# An antibody Fv against a bacterial carboxypeptidase regulatory-like domain-containing protein

The starting design is an antibody Fv that sits against the strands of a bacterial carboxypeptidase regulatory-like domain-containing protein, meeting it through the heavy-chain loops. All structures and changes in binding described here are computed predictions, not experimental observations.

Target sequence: MQYRIWLLIFTFFIIVSCEKAPETKAIITVNDINGNPVQGATVWLSQNGQISPQGTVSNISDQQITDSQGQTVHIFDLEKVLNIDAQKTQGNDFLSGSDVIKLVKNETVFKTVQIN

Starting design: VH: QVQLPESGPRLVKPSETLSLTCSVSGEVDKNVAITWTWIRQHPGKGLEWIGNIQQDGDTNYSPSLKTRLTISIDTSKNQFYLRLNSATAADTAVYYCARAIEEFTPRGPYLGTIDVWGQGTTVTVSS VL: DIVMTQSPLSLPVTPGEPASISCRSSQSLLDSYGNNNLDWYLQKPGQSPQLLIYLDSNRYSGVPDRFSGSGSGTYFTLKISRVEAEDVGVYYCMQSIKGRFTFGQGTKVEIK

In silico complex, binder last:
């Protein structure tokens, strides 16, 4: 009886996974004067605009409404510096606030804006 | 295109409640803050703002009507409503529903431009 | 509250001539961003109102360039460079500061 020796050559395939680069992300939190999160506020992220002879020209990069935690989530493909404007009408009051955010490529940047 | 047909009784007796419905049809951008608005126009007269309601139910009322006025919204039906209690002949008017949207400019945001108006419905308050 | 006063209340015109309507507010309509919260609407005979000008000077989409708005703070003007027959109707200014709306009394523009 001759045994056939099977040489099991396990070729380990090195799976080189292309890890997806983390998103370039901004998370904006809108708070009221008491530090409570504000749902339903509009958040605009914008670059500096150019004024035209027909009036003002919008240069909005993104616009969202805050969730139940007072937050918006904005995703970009590149680093940039953006103006933040936040606004909410509550009863007879118009509440607003502004700030600036600098995005970092492949990172999440957090910014809190208070509206008054 | 957004359309805002008004509906409800065309004749209301004095002391009864004036009730109207605005039905919202067409595409609505969920990332734009919208204020749903009621405006009226008395016979031979100008426009009068009644009040408005945001998508979250927050309301703002004309001071002259505030004590008799309720505005409400049903987002599942895409409808908002006007109720004006204790109607009098002075409430006889054409009633409009309207959409006010917040827009951003390079100088910043501004509150509500009325960009869409309903056709209007005539309500007469008489015996 | 803010009172809006229009002048004139009646404006008979000849087609091809310019027209001017003024609107005065009892308080400044200038917000903290530097925008004048003043809009202009036209109600043509038998129609609902329609937006012409927003934020004092911006023409709404589809509005002819013969319409222009200007002003500051408490005094605003709507101009029609060459009135056409289709421009007849009632013109209203409206303030929108703090999400509360107030209309002027209206200016009726009609052909002589």
């Amino acid at each position: 009886m001759q045994y056939r020796i099977w040489l099991l050559i396990f070729t380990f395939f090195i799976i080189v996974s292309c890890e997806k680069a983390p998103e370039t992300k901004a998370i904006i939190t809108v708070n009221d004067i008491n530090g409570n999160p504000v749902q339903g506020a509009t958040v605009w992220l914008s670059q500096n605009g150019q004024i035209s002879p027909q009036g003002t020209v919008s240069n909005i990069s993104d616009q969202q409404i805050t969730d139940s935690q007072g937050q918006t989530v904005h995703i970009f493909d590149l680093e940039k510096v953006l103006n933040i404007d936040a606004q909410k009408t509550q009863g007879n009051d118009f509440l607003s606030g502004s700030d600036v955010i600098k995005l970092v490529k492949n990172e999440t940047v957090f910014k809190t804006v208070q509206i008054n | 295109q957004v359309q805002l047909p008004e509906s409800g009784p065309r004749l209301v007796k004095p002391s009864e409640t004036l009730s109207l419905t605005c039905s919202v049809s067409g595409e609505v951008d969920k990332n734009v803050a919208i204020t749903w608005t009621w405006i009226r126009q008395h016979p031979g007269k100008g426009l009068e703002w009644i009040g408005n309601i945001q998508q979250d139910g927050d309301t703002n009322y004309s001071p002259s009507l505030k004590t008799r006025l309720t505005i409400s919204i049903d987002t599942s039906k895409n409808q908002f409503y006007l109720r004006l209690n204790s109607a009098t002949a002075a409430d006889t008017a054409v009633y409009y529903c309207a959409r006010a949207i917040e827009e951003f400019t390079p100088r910043g945001p501004y509150l509500g431009t009325i960009d869409v108006w309903g056709q209007g419905t005539t309500v007469t308050v008489s015996s | 509250d803010i009172v809006m006063t229009q002048s004139p209340l009646s404006l008979p015109v000849t087609p091809g001539e310019p027209a001017s309507i003024s609107c005065r507010s009892s308080q400044s309509l200038l917000d903290s961003y530097g925008n004048n919260n003043l809009d202009w609407y036209l109600q043509k005979p038998g129609q609902s109102p329609q937006l012409l000008i927003y934020l004092d000077s911006n023409r709404y989409s589809g509005v002819p360039d013969r319409f222009s708005g200007s002003g500051s703070g408490t005094y605003f003007t709507l101009k029609i460079s060459r009135v056409e027959a289709e421009d007849v109707g009632v013109y209203y200014c409206m303030q929108s500061i703090k999400g509360r709306f107030t209309f002027g009394q209206g200016t009726k523009v009609e052909i002589k």

Numbering runs sequentially along each chain. In CDR-H3, heavy Glu102, Phe104 and Pro109 gather around target Trp44, while heavy Pro106 meets target Val57 and heavy Leu111 meets target Phe94. CDR-H2 makes mostly polar contacts from target Lys88 to Gly91, and the backbone of heavy Asn31 in CDR-H1 hydrogen-bonds to target Gln63. Each design is compared with its parent sequence, the best one so far.

Design 1. Heavy P109N replaces a proline lying against target Trp44, Asp85 and Gln87. The design is predicted to bind more weakly and is dropped. No reliable pose emerges, so the new contacts and the cause are unknown.

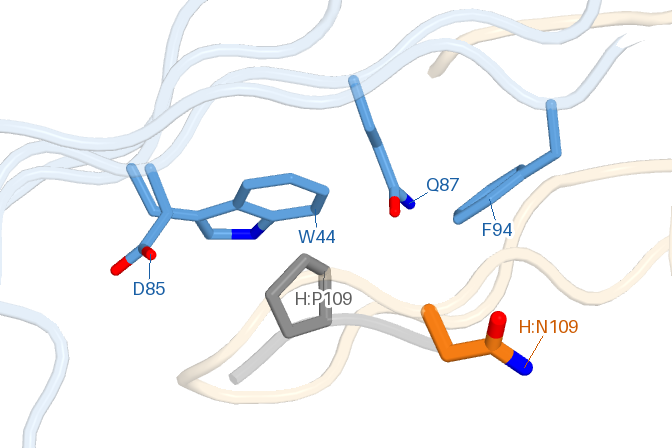
Heavy P109N near target Trp44, Asp85, Gln87 and Phe94, with the old side chain gray, the new one orange and target residues blue. Each close-up shows one of several predicted models, with close polar atoms joined by dashes; the text follows the consensus of the predictions, so the two can differ.

Design 2. Heavy F104H changes the ring touching target Trp44, Ser46, Ile60 and Asp85, and light D31N changes a CDR-L1 residue with no lasting contact. The pair is predicted to bind much more tightly, and both enter the parent sequence. Heavy His104 stays against target Trp44, Ile60 and Asp85 and adds hydrogen bonds to Ser58 and Asp85. Light Asn31 still makes no stable contact, while heavy Asn60 and light Gly99 gain bonds to target Asn92. A polar ring plausibly suits this partly polar site, but the two changes cannot be separated.

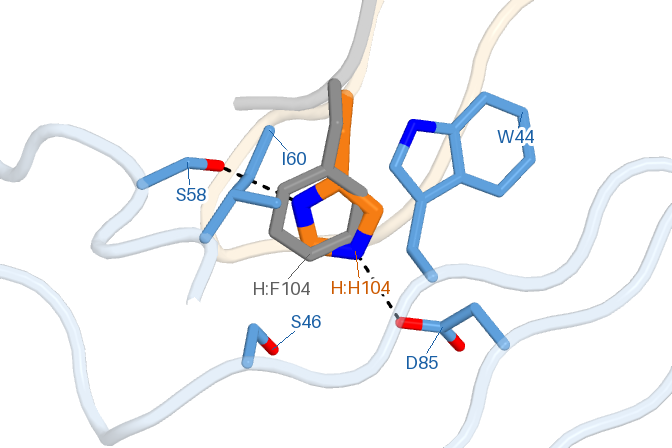
Heavy F104H among target Trp44, Ser46, Ser58, Ile60 and Asp85.

Design 3. Heavy N31Q lengthens the residue beside target Gln63 and Gln64, and heavy H104Y replaces the histidine bonded to target Ser58 and Asp85. This design is predicted to bind much more weakly, so neither is kept. Heavy Gln31 adds a bond to the backbone of target Ile65. Heavy Tyr104 bonds to target Ser46 and Asp85 but loses Ser58, and the Fv shifts. One or both larger side chains may fit only by displacing the binder.

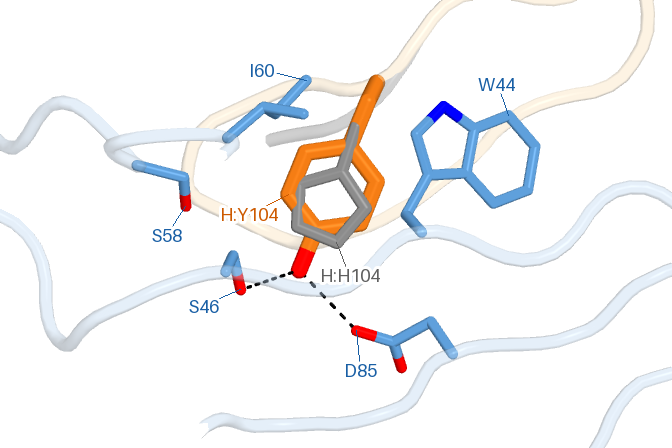
Heavy H104Y with target Trp44, Ser46, Ser58, Ile60 and Asp85.

Design 4. Heavy D58Y replaces a CDR-H2 aspartate bonded to the backbone of target Gly91, and heavy Y110F alters a residue whose own backbone bonds to target Gln87. The parent sequence stays, as the variant is predicted to bind much more weakly. It cannot be placed reliably on the target, so contacts offer no explanation.

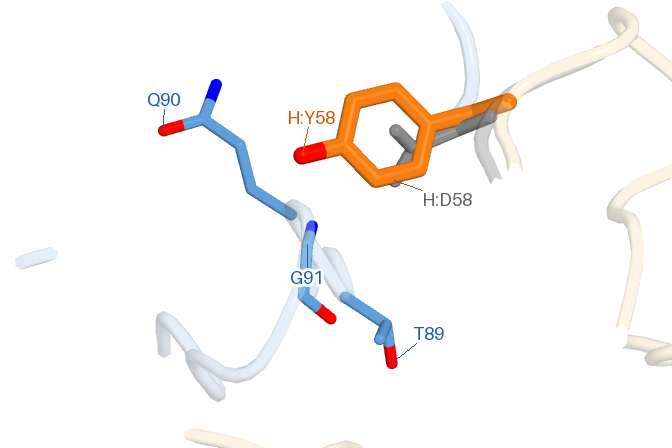
Heavy D58Y, laid onto the parent's pose, beside target Thr89, Gln90 and Gly91.

Design 5. Heavy P109G removes the ring against target Trp44, Asp85 and Gln87, while heavy Y110S shrinks its neighbour, which holds target Gln87 through the backbone. The result is predicted to bind more tightly, and both changes carry forward. Both new residues make backbone bonds to target Gln87. Heavy Arg107 reaches target Asn83 and forms a salt bridge with target Asp85, which loses its bond to heavy His104. The smaller residues may together let the loop settle differently.

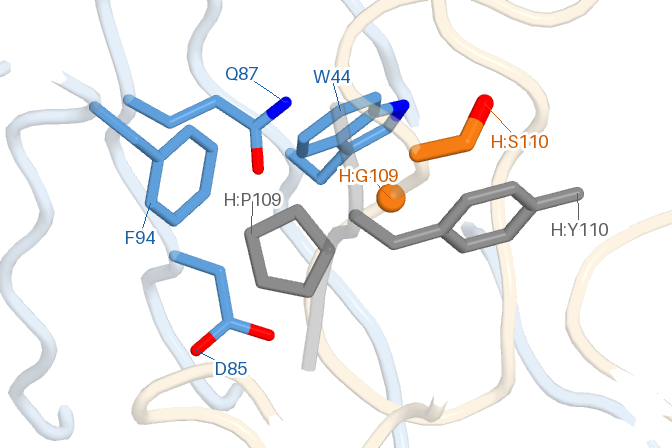
Heavy P109G and Y110S near target Trp44, Asp85, Gln87 and Phe94.

Design 6. Heavy G108Y adds a ring to a glycine whose backbone bonds to target Asp85, and light I97V trims a CDR-L3 residue that grazes target Phe94. Predicted to bind much more weakly, the design is set aside. Heavy Tyr108 lies against target Gln87, Phe94 and Ser96, and light Val97 has no persistent contact. The pose moves, and heavy Glu102 loses its bond to target Thr42, suggesting that making room for the tyrosine disturbs other contacts.

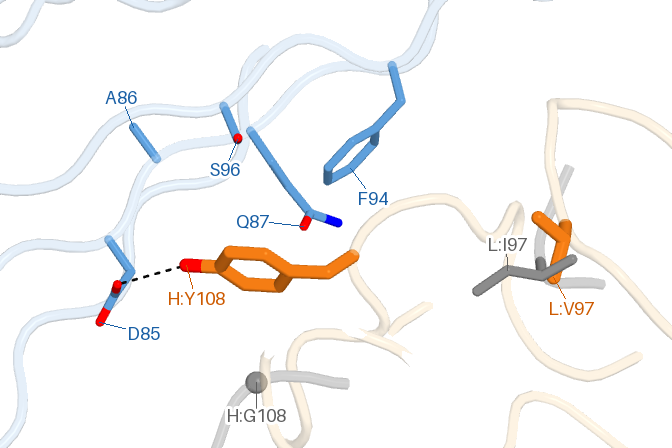
Heavy G108Y and light I97V near target Asp85, Gln87, Phe94 and Ser96, with the old binder laid onto the new pose.

Design 7. Heavy D58N neutralizes the aspartate bonded to target Gly91, and light N31Q extends a residue that now rests on target Phe94. The combination is predicted to bind more weakly and is not retained. Light Gln31 keeps its contact, but heavy Asn58 disengages. Heavy Gln54, Asp56 and Asn60 also lose polar links to target Thr89, Lys88 and Gly91, respectively, so the aspartate may help seat all of CDR-H2.

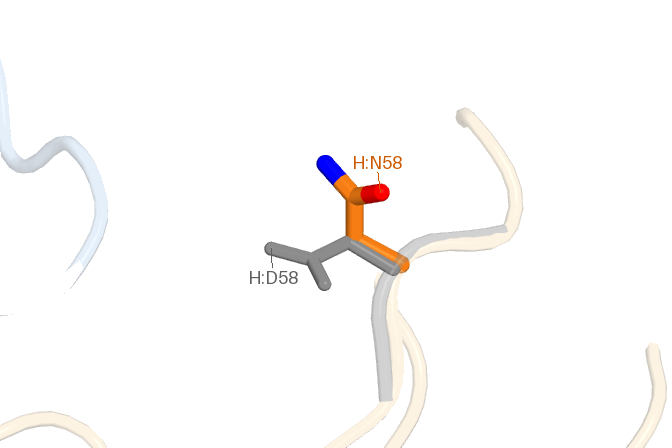
Heavy D58N, with the old binder laid onto the new pose and no target residue near enough to draw.

Design 8. Heavy N31I replaces the asparagine that touches target Gln64 and bonds through its backbone to target Gln63. With this change alone, the Fv is predicted to bind much more weakly, and asparagine stays. Isoleucine keeps only the backbone bond, and heavy Glu102 and Arg107 lose packing contacts. A branched, nonpolar side chain probably suits these glutamines poorly, with effects reaching CDR-H3.

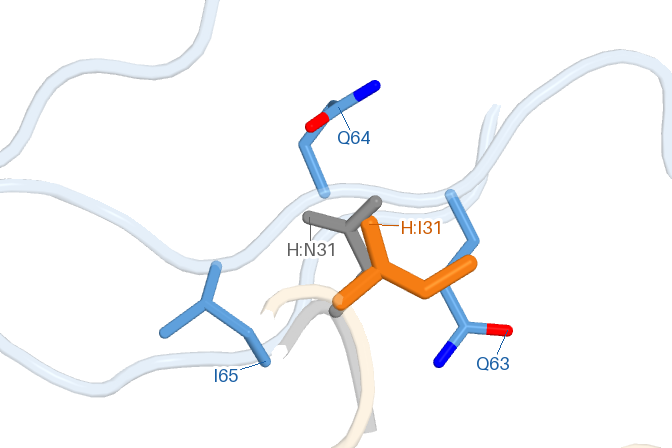
Heavy N31I beside target Gln63, Gln64 and Ile65.

Design 9. Heavy L111P changes the leucine resting on target Phe94. This design is predicted to bind more tightly and becomes the parent sequence. Proline keeps that contact. Heavy His104 regains its bonds to target Ser58 and Asp85, while heavy Arg107 leaves target Asn83 and Asp85. Because proline restricts the backbone, the benefit may come from holding CDR-H3 in a favorable shape.

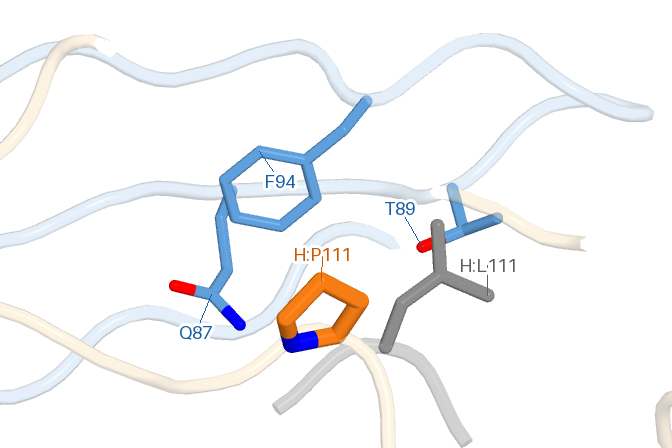
Heavy L111P near target Gln87, Thr89 and Phe94.

Design 10. Heavy G109L adds a side chain where glycine makes a backbone bond to target Gln87. The variant is predicted to bind more weakly, so glycine remains. Leucine touches target Trp44, Asp85 and Gln87, as the original proline does, but lacks the backbone bond. Light Tyr33 also loses contacts with target Ala86, Gln87 and Phe94, suggesting that the added bulk crowds it out.

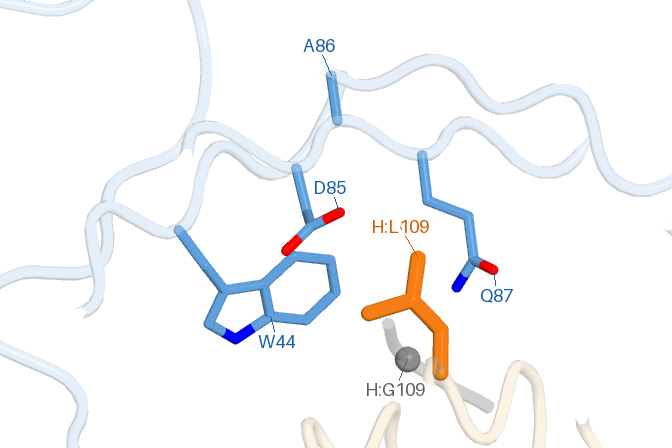
Heavy G109L among target Trp44, Asp85, Ala86 and Gln87.

Design 11. Heavy P106N replaces a proline nestled among target Gly49, Ile51, Thr56 and Val57. Predicted binding is essentially unchanged, and the parent sequence stands. Asparagine trades those contacts for a backbone bond to target Asn59. Heavy His104 loses its hydrogen bonds as heavy Arg107 recovers the salt bridge to target Asp85, so gains and losses may cancel.

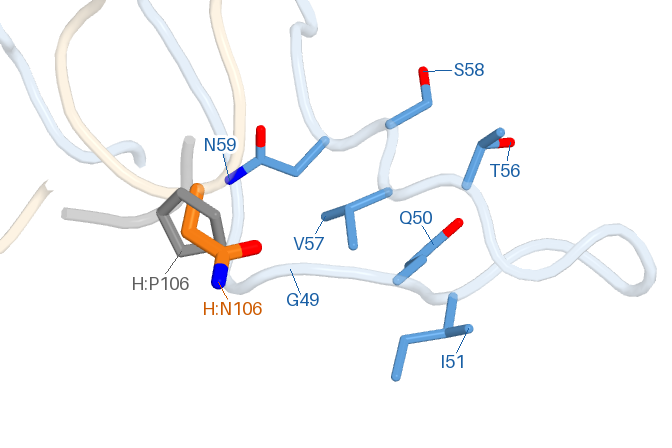
Heavy P106N with target Gly49, Ile51, Thr56, Val57 and Asn59.

Design 12. Heavy N60D puts a charge on a residue bonded to the backbones of target Gly91 and Asn92, and heavy P106T replaces the proline beside target Ile51 and Val57. The design is predicted to bind about as tightly as its parent, and neither change is adopted. Heavy Asp60 touches the same residues without the bonds, while the backbone of heavy Thr106 bonds to target Ser58. Target Asp85 again switches from heavy His104 to heavy Arg107, which may offset the losses.

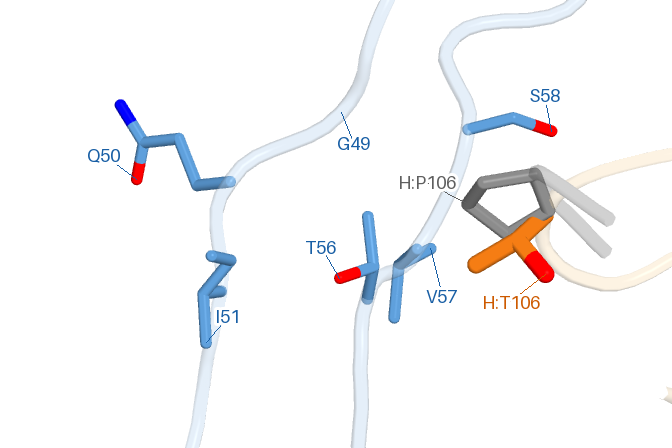
Heavy P106T with target Gly49, Ile51, Thr56, Val57 and Ser58.

Design 13. Heavy H104Y replaces the histidine bonded to target Ser58 and Asp85, together with light N31F at a residue just brushing target Phe94. This pairing is predicted to bind more weakly and is discarded. Light Phe31 settles against target Phe94, and heavy Tyr104 bonds to target Ser46 and Asp85. Neither it nor heavy Thr105 now bonds to target Ser58. The resemblance to design 3 points to the tyrosine, although neither design isolates it.

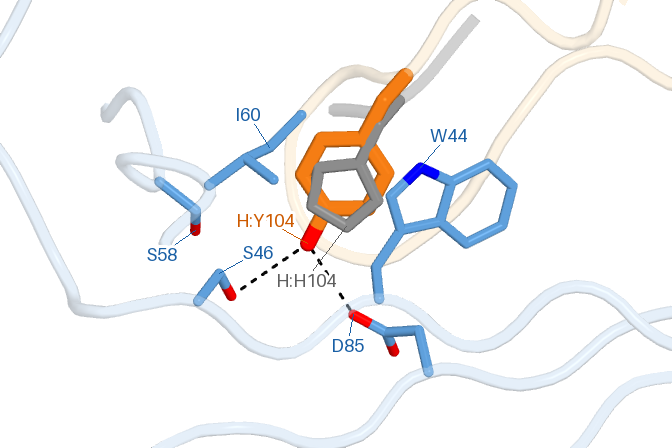
Heavy H104Y among target Trp44, Ser46, Ser58, Ile60 and Asp85.

Design 14. Heavy N60T changes the asparagine bonded to target Gly91 and Asn92, and light N31S shortens the residue at the edge of target Phe94. Little difference in binding is predicted, leaving the parent sequence in place. Heavy Thr60 keeps the bond to target Gly91, and light Ser31 contacts target Phe94. Light Gly99 and Arg100 lose backbone bonds to target Asn92, perhaps balanced by a new side-chain bond from that arginine.

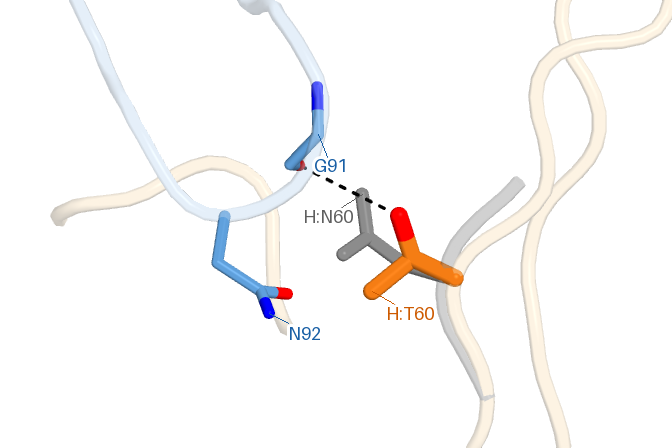
Heavy N60T beside target Gly91 and Asn92.

The best overall is design 9, carrying heavy F104H, P109G, Y110S and L111P with light D31N. It is predicted to bind much more tightly than the starting design, and its interface is modelled with confidence.

Final design: VH: QVQLPESGPRLVKPSETLSLTCSVSGEVDKNVAITWTWIRQHPGKGLEWIGNIQQDGDTNYSPSLKTRLTISIDTSKNQFYLRLNSATAADTAVYYCARAIEEHTPRGGSPGTIDVWGQGTTVTVSS VL: DIVMTQSPLSLPVTPGEPASISCRSSQSLLNSYGNNNLDWYLQKPGQSPQLLIYLDSNRYSGVPDRFSGSGSGTYFTLKISRVEAEDVGVYYCMQSIKGRFTFGQGTKVEIK

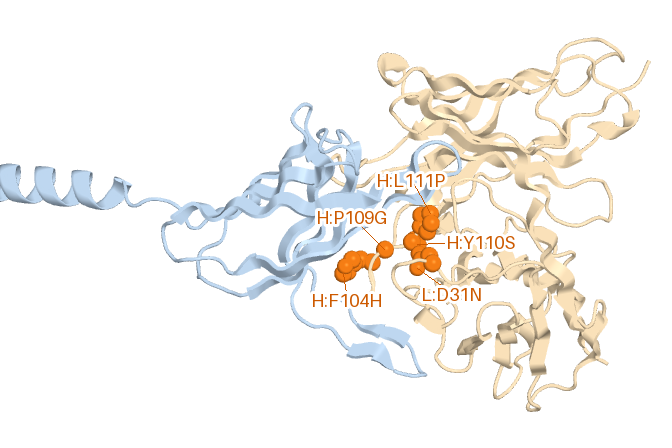
The final complex, with the target pale blue, the binder pale orange and side chains that differ from the start as orange spheres.

The predictions favor a binder whose CDR-H3 covers target Trp44 while hydrogen-bonding to the polar residues around it. Heavy Glu102 serves target Thr42 and Gln87, and a compact polar ring, heavy His104, serves target Ser58 and Asp85. Further along, they favor small residues at heavy 108 to 110, then proline at heavy 111 against target Phe94. This appears to leave room for the ring of light Tyr33 against target Gln87 and Phe94. At the edges, they favor asparagine at heavy 31 and probably aspartate at heavy 58.

Heavy 106 tolerates asparagine, and paired changes suggest latitude for small polar residues at heavy 60 and light 31. The predictions argue against isoleucine at heavy 31 and leucine or asparagine at heavy 109. Tyrosine at heavy 58, 104 or 108 also looks unfavorable, though only paired changes test it. On this target, a larger side chain that gains contacts of its own often comes with lost hydrogen bonds elsewhere.